# Nanobody substitutions at an interface with ImuA

The target is translesion DNA synthesis-associated protein ImuA from a Betaproteobacteria bacterium.

Target sequence: MQNKRDLLGLSTQLWWADGWPQSGAQRSIASGFQALDKQLPSGGWPCGALSELLSKQAGIGELRLLVPVLRQLTSQQKTVVLMSPPMLPYGPALACYGIDLQHLVIIKAKHLIDRLWAIEQCLRSNSLACILAWLPHTDLRPAIFRRLQLAAQQFEGPGFIFRPAAVQSQACAAPLRVLLSPGPQQSLGLRILKRRGPLHHDSLEIELPQSTQGLQLRALRLKAPAGEAPNASALQSGGASALAHHGASGQPLATSH

Starting nanobody, numbered sequentially along the chain: QVQLVESGGGLVQAGGSLRLSCAASGRTSSIFVMGWFRQAPGKEREIVGAILSTINIPYYADSVRGRVTISRDYAQNTVYLQMNSLKPEDTAVYYCAAGVDRLFVDFSNPEQYDYWGQGTQVTVSS

Predicted starting complex, target first:
Amino acid sequence: MQNKRDLLGLSTQLWWADGWPQSGAQRSIASGFQALDKQLPSGGWPCGALSELLSKQAGIGELRLLVPVLRQLTSQQKTVVLMSPPMLPYGPALACYGIDLQHLVIIKAKHLIDRLWAIEQCLRSNSLACILAWLPHTDLRPAIFRRLQLAAQQFEGPGFIFRPAAVQSQACAAPLRVLLSPGPQQSLGLRILKRRGPLHHDSLEIELPQSTQGLQLRALRLKAPAGEAPNASALQSGGASALAHHGASGQPLATSH
Amino acid sequence: QVQLVESGGGLVQAGGSLRLSCAASGRTSSIFVMGWFRQAPGKEREIVGAILSTINIPYYADSVRGRVTISRDYAQNTVYLQMNSLKPEDTAVYYCAAGVDRLFVDFSNPEQYDYWGQGTQVTVSS
């Protein structure tokens, strides 16, 4: 009799097959940055909830911020969806961060209404571990965000919504809102605008992860080889289908994949 | 190679319902996305709905959302399109399509799809 409870080690309220306790605490996944996790109310990115990530422009390292989460989930053979990224990610660069492309799906939804529908379907799915979705500069009705947040409560993992910083003043049902800004070399500034519990006004600066290929390309640039120059922006993309070079001024759209 | 065979088309009264079927055969394990397109006379081929094979995520064009349901039978490699509240403007040839690109998915782009059926006519009378 006692071995059954000792074998589980914890009450069923604390340990489930999904790996996170539910009693009294928001389920979360560690961000991969200790300083960020200390400022997050559950010690990581909330699961079963939306996190809104705001930035003035794409390509400041926002995808690299999530590399630790993407690496963890794809290495566990869990599927992650990227919904309509503004630039198509370069697959070999993602693979160099340790992301298993076999478990990454990039979906393009041209029209906003179709994109919002697809996001909601992803959040209601039992076959995804994470979604990253990019929304354009637009004034979304608050009811749309409430509907997405309700769907996210059923979702096993974290849902990330990237929006332009210009919408910062708009109401958003997401329980976590973070403003992203570029920092000095290889860093990203974060300011939590909204969270559960007391709001901190301090900015946080984190050093974004480097790939093994990124370090090798930096060494090659110091030797100054002619011709090919890798793009070292905060993130560049080509996906697994991308064999074409990605421009330094921005990522190629569909041509690299 | 993959072969797609549609069935279930026909004549139906406005307000009625119809279920289209698409049976896939051949190397079906390579299929990542399956979808339904339609083409009315004089118009371009347009997406109706699609579904991923490994992720149960349906996609619907705005013009049919709320009136159609797409589903799969994995044991028989068949995708279904249930259409309700049919209107005369739904009259078209309906094509089943399948694509194999696993990393990049553009549901509404016909170039995403590598294999196509021959089509089945749906006619909605007023």
């Amino acid at each position: 009799m006692q071995n059954k409870r000792d074998l589980l080690g914890l009450s069923t309220q604390l340990w489930w097959a999904d790996g996170w306790p539910q009693s009294g605490a928001q389920r979360s996944i560690a961000s991969g940055f200790q300083a960020l996790d200390k400022q997050l109310p559950s010690g990581g990115w909330p699961c079963g909830a939306l996190s809104e990530l705001l930035s003035k422009q794409a390509g400041i390292g926002e995808l690299r911020l999530l590399v630790p989460v993407l690496r963890q989930l794809t290495s566990q053979q869990k599927t992650v969806v990227l919904m309509s990224p503004p630039m198509l990610p370069y697959g070999p660069a993602l693979a160099c961060y340790g992301i298993d492309l076999q478990h990454l799906v990039i979906i393009k939804a041209k029209h906003l209404i179709d994109r919002l529908w697809a996001i909601e379907q992803c959040l209601r799915s039992n076959s995804l571990a994470c979604i990253l979705a990019w929304l354009p500069h637009t004034d979304l009705r608050p009811a749309i965000f409430r509907r997405l947040q309700l769907a996210a409560q059923q979702f096993e993992g974290p849902g990330f919504i990237f929006r332009p910083a210009a919408v910062q003043s708009q109401a958003c049902a997401a329980p976590l809102r973070v403003l992203l800004s570029p920092g000095p070399q290889q860093s990203l500034g974060l300011r939590i605008l909204k969270r559960r519990g007391p709001l901190h006004h301090d900015s946080l600066e984190i050093e974004l992860p480097q790939s093994t290929q990124g370090l090798q390309l930096r060494a090659l640039r110091l030797k100054a080889p002619a011709g090919e120059a890798p793009n070292a922006s905060a993130l560049q993309s080509g996906g697994a289908s991308a064999l074409a070079h990605h421009g330094a001024s921005g990522q190629p759209l569909a041509t690299s994949h | 190679q993959v072969q797609l065979v549609e069935s279930g088309g026909g004549l139906v009264q406005a307000g009625g319902s119809l279920r289209l079927s698409c049976a896939a055969s051949g190397r079906t394990s390579s299929i990542f996305v399956m979808g339904w397109f339609r083409q009315a006379p004089g118009k371009e081929r347009e997406i109706v709905g699609a579904i991923l094979s490994t992720i149960n995520i349906p996609y619907y064009a705005d013009s049919v959302r709320g009136r159609v349901t797409i589903s799969r039978d994995y044991a028989q490699n068949t995708v279904y399109l249930q259409m309700n509240s049919l209107k005369p403007e739904d009259t078209a040839v309906y094509y089943c399509a399948a694509g194999v690109d696993r990393l990049f998915v553009d549901f509404s782009n016909p170039e995403q799809y590598d294999y196509w059926g021959q089509g089945t006519q749906v006619t909605v009378s007023s």

All structures and binding outcomes here are computed predictions, and none has been checked by experiment.

## Design 1: Y59W

The substitution Y59W, in the binder's CDR2, is predicted to be severely damaging. In the starting design, Tyr59 lies against Asp114 on a target helix and hydrogen bonds to it. With tryptophan, the model finds no reliable binding arrangement. The larger ring may not fit, and it lacks the hydroxyl that suits a carboxylate partner. The starting nanobody remains the parent sequence.

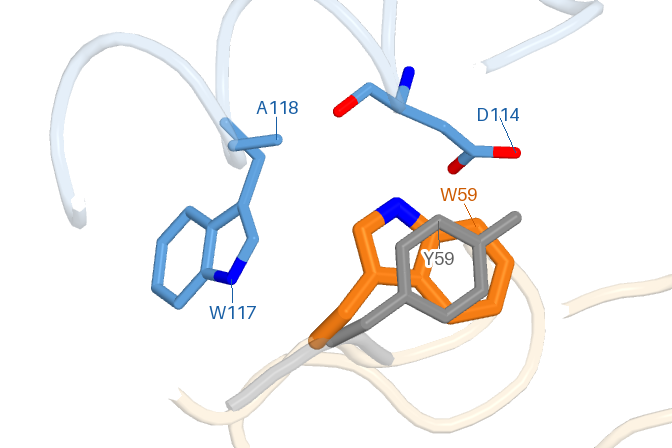
Y59W is overlaid on the parent pose, with the old side chain in gray, the new one in orange and target Asp114, Trp117 and Ala118 in blue. Each close-up shows one of several predicted models, with close polar atoms joined by dashes; the description keeps to bonds found in a majority of the models.

## Design 2: F104V

In CDR3, F104V is expected to enhance affinity. Binder Phe104 touches target Leu88 and Ile106. Valine keeps both contacts and adds target Lys108 as the pose shifts, while binder Ile57 gains contact with target Gln121. A compact, β-branched residue favors extended backbone and may sit more easily beside the target strand that carries Ile106 and Lys108. F104V enters the parent sequence.

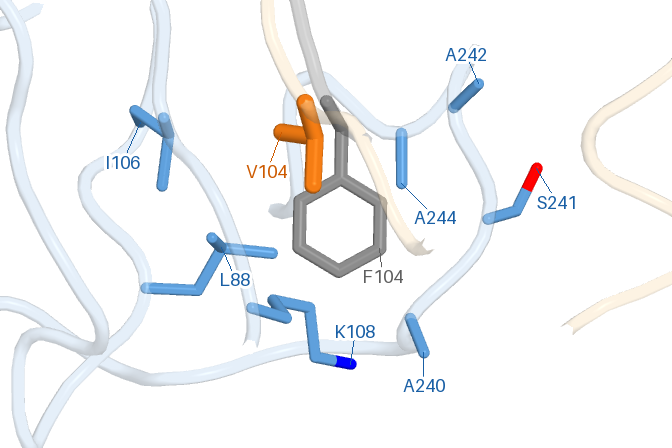
F104V is shown with nearby target residues, including Leu88, Ile106 and Lys108.

## Design 3: R102Q and Q112D

With R102Q and Q112D together in CDR3, the nanobody is less likely to bind, by the model. Binder Arg102 hydrogen bonds to the backbone of target Gln102, whereas the shorter glutamine holds no lasting contact. Binder position 112 has no stable partner before or after. The pose moves, bringing binder Val105 against target Ile107. The lost hydrogen bond is a plausible cause, but neither substitution is tested alone, and both are dropped.

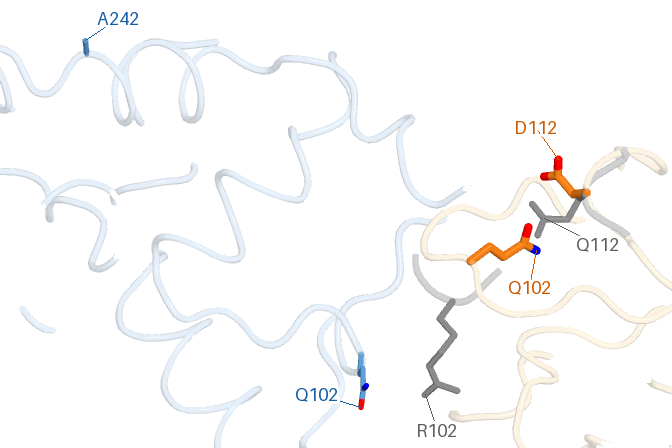
R102Q and Q112D are shown with target Gln102 and Ala242.

## Design 4: L103T

L103T, also in CDR3, gives a predicted loss. Binder Leu103 rests against target Leu104 and Ile106 and pairs with Ile106 through a main-chain hydrogen bond. Threonine only grazes Ile106 in an altered pose. This suggests that leucine's nonpolar bulk helps hold the backbone in register with the target strand. The parent sequence keeps Leu103.

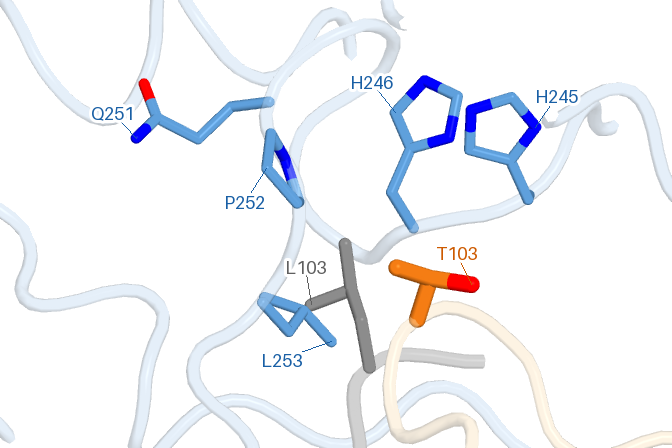
L103T is shown with the earlier binder overlaid on the new pose, near target His245, His246, Gln251, Pro252 and Leu253.

## Design 5: I55T and I57L

The CDR2 pair I55T and I57L is predicted to boost binding. Binder Ile55 contacts the target loop residues Thr79 and Ser127. Thr55 keeps Thr79, reaches target Leu128 and makes a backbone hydrogen bond to Ser127. Binder Leu57 meets Gln121 and Cys122 on the target helix, as isoleucine does. The pose shifts, and binder Tyr59 loses its packing against target Asp114.

A smaller, more polar residue at 55 may let the backbone approach the target loop, although the benefit cannot be assigned to either substitution. Both are carried forward.

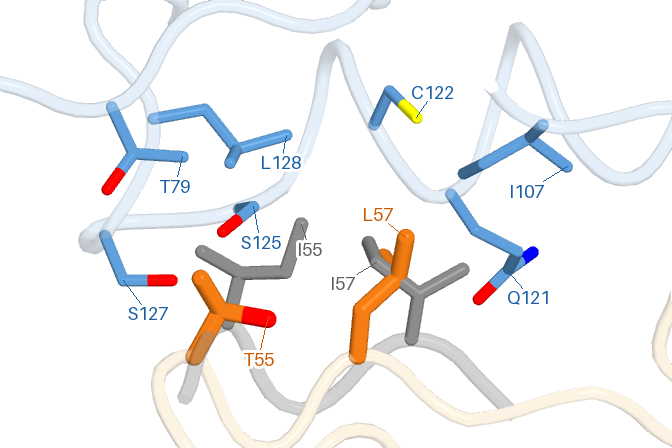
I55T and I57L are shown among target residues including Thr79, Gln121, Cys122, Ser127 and Leu128.

## Design 6: L57S

L57S in CDR2 is expected to reduce affinity sharply. Binder Leu57 covers target Gln121 and Cys122, but the serine variant cannot be placed with confidence. A small polar side chain probably offers too little surface to this part of the helix. Leu57 stays.

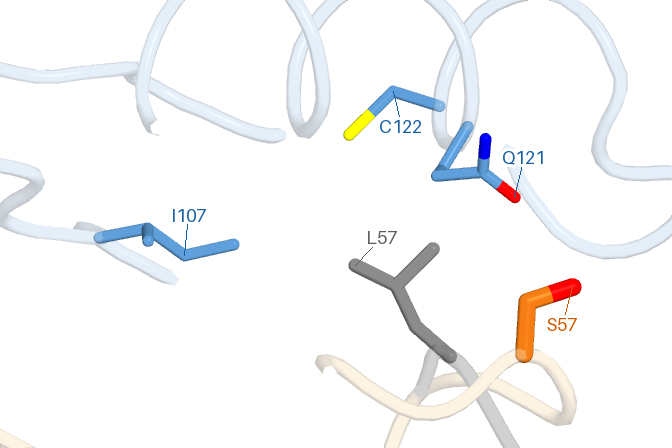
L57S is overlaid on the parent pose beside target Ile107, Gln121 and Cys122.

## Design 7: L52G and D106P

Combining L52G in CDR2 with D106P in CDR3 produces a large predicted loss. In the parent, binder Leu52 lightly brushes target Val105, and binder Asp106 lies against target Lys108. The variant has no dependable pose. Glycine may loosen CDR2, while proline may distort the backbone next to the segment that pairs with the target strand. Either could be responsible, and neither is kept.

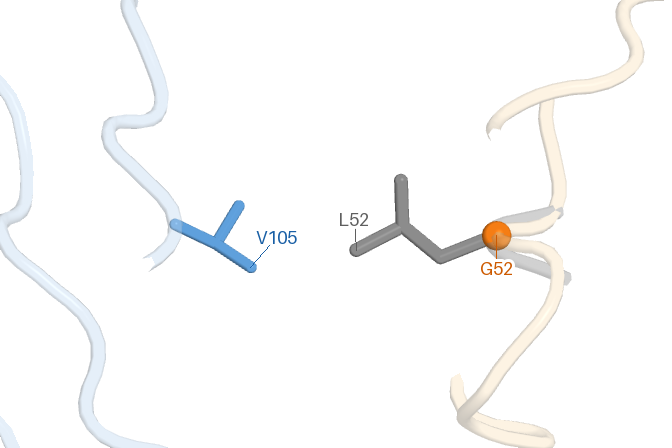
L52G is overlaid on the parent pose beside target Val105.

## Design 8: L57M

The CDR2 substitution L57M is predicted to diminish binding. Methionine retains leucine's contacts with target Gln121 and Cys122 and also reaches target Ile107 as the binder moves. The contacts alone therefore do not explain the result, though a flexible, unbranched chain may cost more to hold in place. The parent sequence is unchanged.

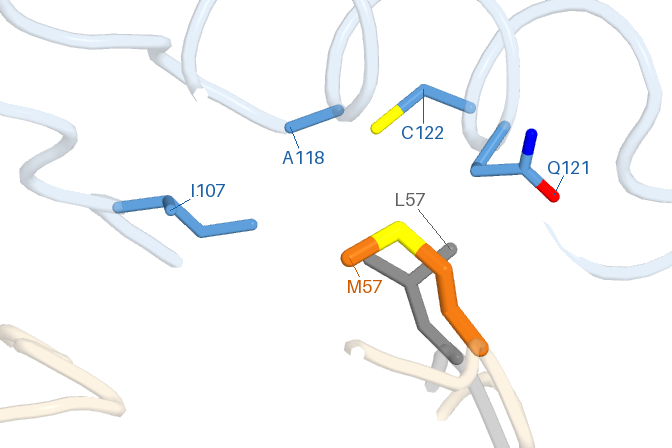
L57M is shown with target Ile107, Ala118, Gln121 and Cys122.

## Design 9: L52W

With L52W in CDR2, the nanobody is far less likely to bind, by the model. Leucine's marginal contact with target Val105 gives way to tryptophan packing against target Ile107. In the shifted pose, binder Thr55 loses both its contact with target Thr79 and its hydrogen bond to Ser127, and binder Leu57 leaves target Cys122. The bulky ring appears to gain its own contact by displacing its neighbors. Leu52 is retained.

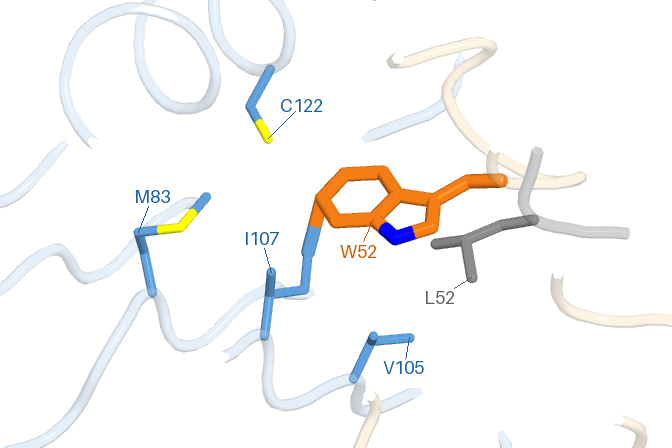
L52W is shown with target Met83, Val105, Ile107 and Cys122.

## Design 10: L57Y and V105I

Together, L57Y in CDR2 and V105I in CDR3 are predicted to be highly damaging. The parent's Leu57 meets target Gln121 and Cys122, while its Val105 forms main-chain hydrogen bonds with target Ile106 and Lys108. No convincing complex emerges for the variant. Both substitutions add bulk, so crowding is possible at either site, and this design cannot distinguish them. Both are discarded.

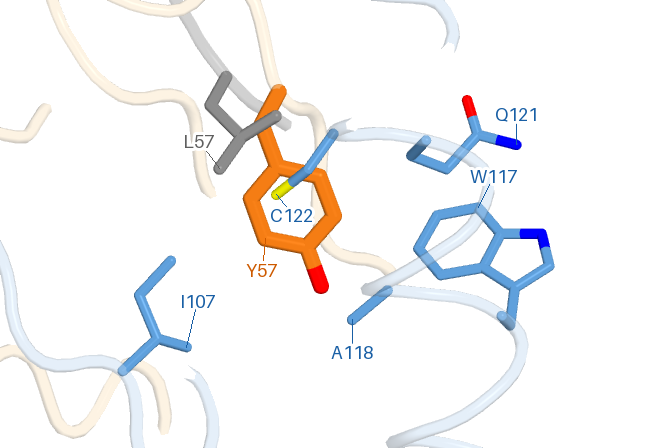
L57Y is shown with target Ile107, Trp117, Ala118, Gln121 and Cys122.

## Design 11: F32M

In CDR1, F32M is expected to reduce affinity. Binder Phe32 sits against target Val105, which methionine scarcely reaches. Binder Thr55 gains packing with target Ser127, but this does not compensate. The rigid aromatic ring may cover the nonpolar valine better or support the neighboring binder loops. Phe32 remains.

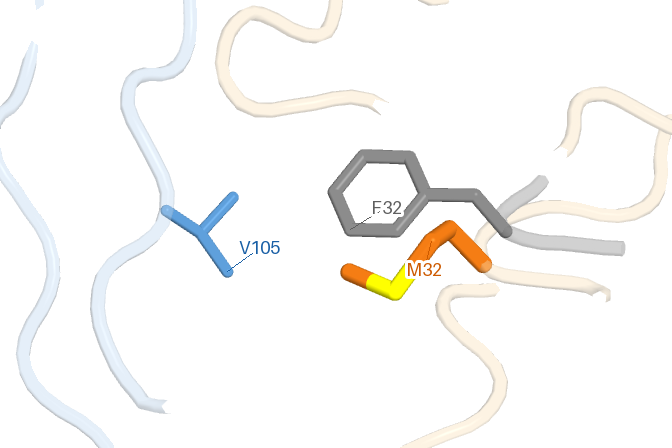
F32M is shown beside target Val105.

## Design 12: D106N

D106N in CDR3 brings a predicted loss. Aspartate and asparagine both lie against target Lys108 and are similar in size. The likely difference is charge: even without a modelled salt bridge, aspartate can attract the lysine in a way the neutral amide cannot. The parent sequence keeps Asp106.

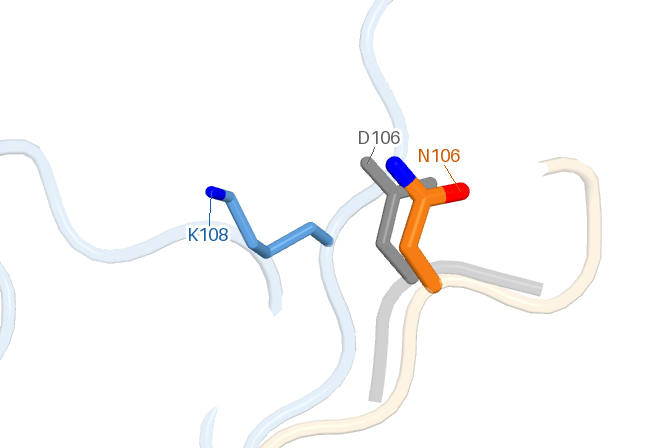
D106N is shown beside target Lys108.

## Design 13: L57Y

On its own, L57Y is predicted to diminish binding greatly. Leucine fits against target Gln121 and Cys122, whereas tyrosine leaves the binder's placement uncertain. L57Y is thus sufficient to explain Design 10, and the effect of V105I remains unknown. Taken with serine and methionine, this suggests that binder position 57 prefers a medium-sized, branched hydrophobic residue. Leucine is kept.

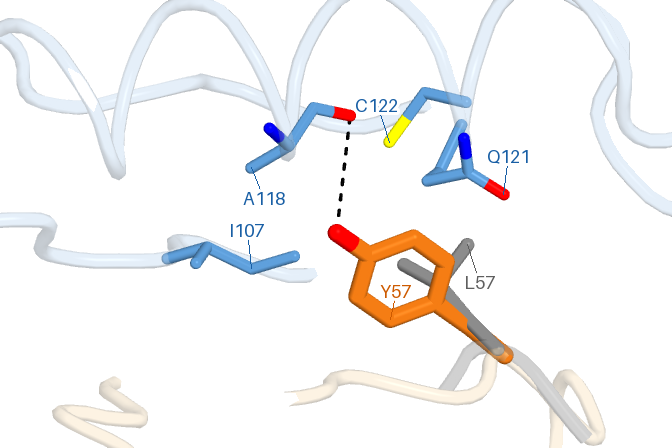
L57Y is shown with target Ile107, Ala118, Gln121 and Cys122.

## Design 14: S53L

S53L in CDR2 is predicted to be advantageous. Neither serine nor leucine makes a persistent target contact here, and binder Phe32 loses its packing against target Val105, so the contacts do not account for the gain. An indirect effect on loop shape is possible. S53L joins the parent sequence.

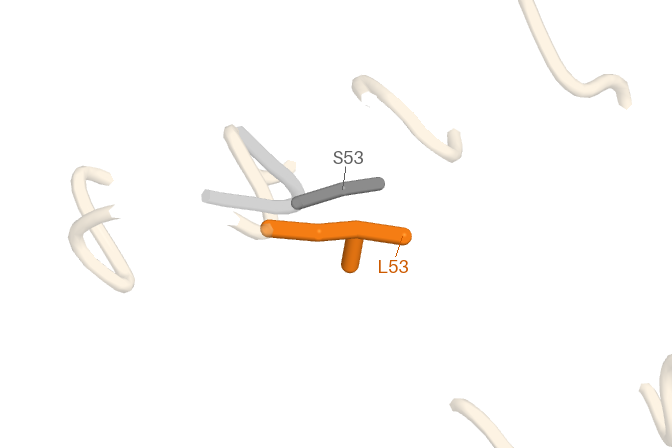
S53L is shown with no target residue close enough to draw.

## Design 15: L52I

The CDR2 substitution L52I is predicted to be tolerated, with essentially no change. In the current parent, binder Leu52 rests against target Val105. Isoleucine only skims target Val105 and Ile107, while binder Phe32 regains its contact with that valine. These small changes may offset each other. The parent sequence retains Leu52.

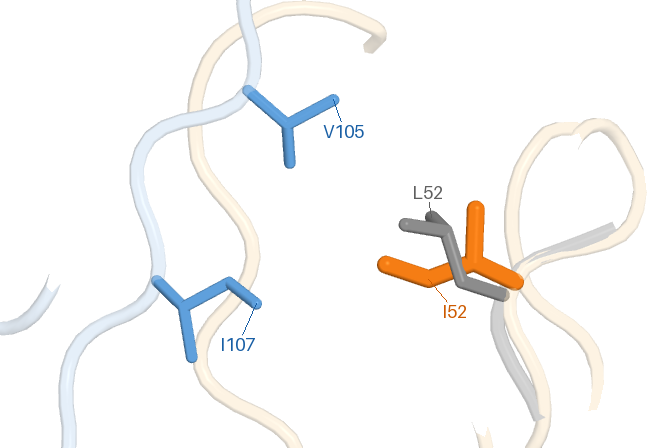
L52I is shown with target Val105 and Ile107.

## The resulting nanobody

The best design is Design 14, which carries S53L, I55T, I57L and F104V. By the model, it is far more likely to bind than the starting nanobody, and its interface is predicted with confidence.

Final sequence: QVQLVESGGGLVQAGGSLRLSCAASGRTSSIFVMGWFRQAPGKEREIVGAILLTTNLPYYADSVRGRVTISRDYAQNTVYLQMNSLKPEDTAVYYCAAGVDRLVVDFSNPEQYDYWGQGTQVTVSS

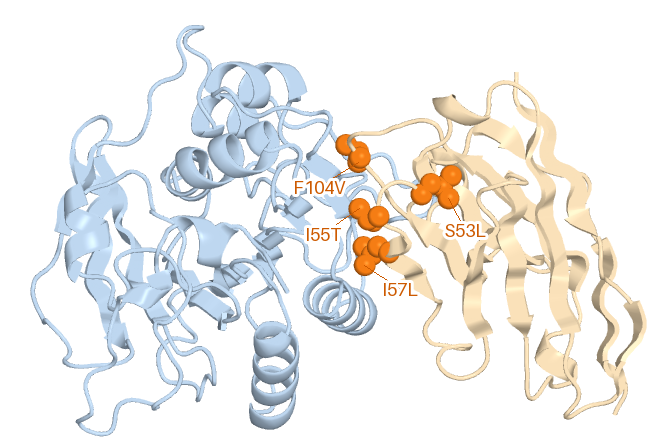
The final complex is shown with the target in pale blue, the binder in pale orange and the side chains that differ from the start as orange spheres.

## What the predictions favor against ImuA

The predictions favor a CDR3 that pairs with the target strand from Leu104 to Lys108. Binder Leu103 and Val105 supply the main-chain hydrogen bonds, and binder Phe107 covers target Ile107. The preferred binder side chains are nonpolar leucine at 103, compact valine at 104 and negatively charged aspartate at 106, beside target Lys108.

In CDR2, the favored combination places Thr55 against the target loops and Leu57 against target Gln121 and Cys122, with leucine or isoleucine at 52 near target Val105. Binder Tyr59, Tyr60 and Arg65 cover the helical patch at target Asp114 and Trp117, where Arg65 forms a salt bridge with Asp114, although positions 60 and 65 are never varied. Binder Phe32 and Leu53 are also favored, despite having no steady contact in the final complex.

The predictions argue against large rings at binder positions 52 and 57, serine or methionine at 57, tryptophan at 59, threonine at 103 and loss of the charge at 106. Overall, they favor moderately sized side chains that let CDR2 and CDR3 engage the target at the same time.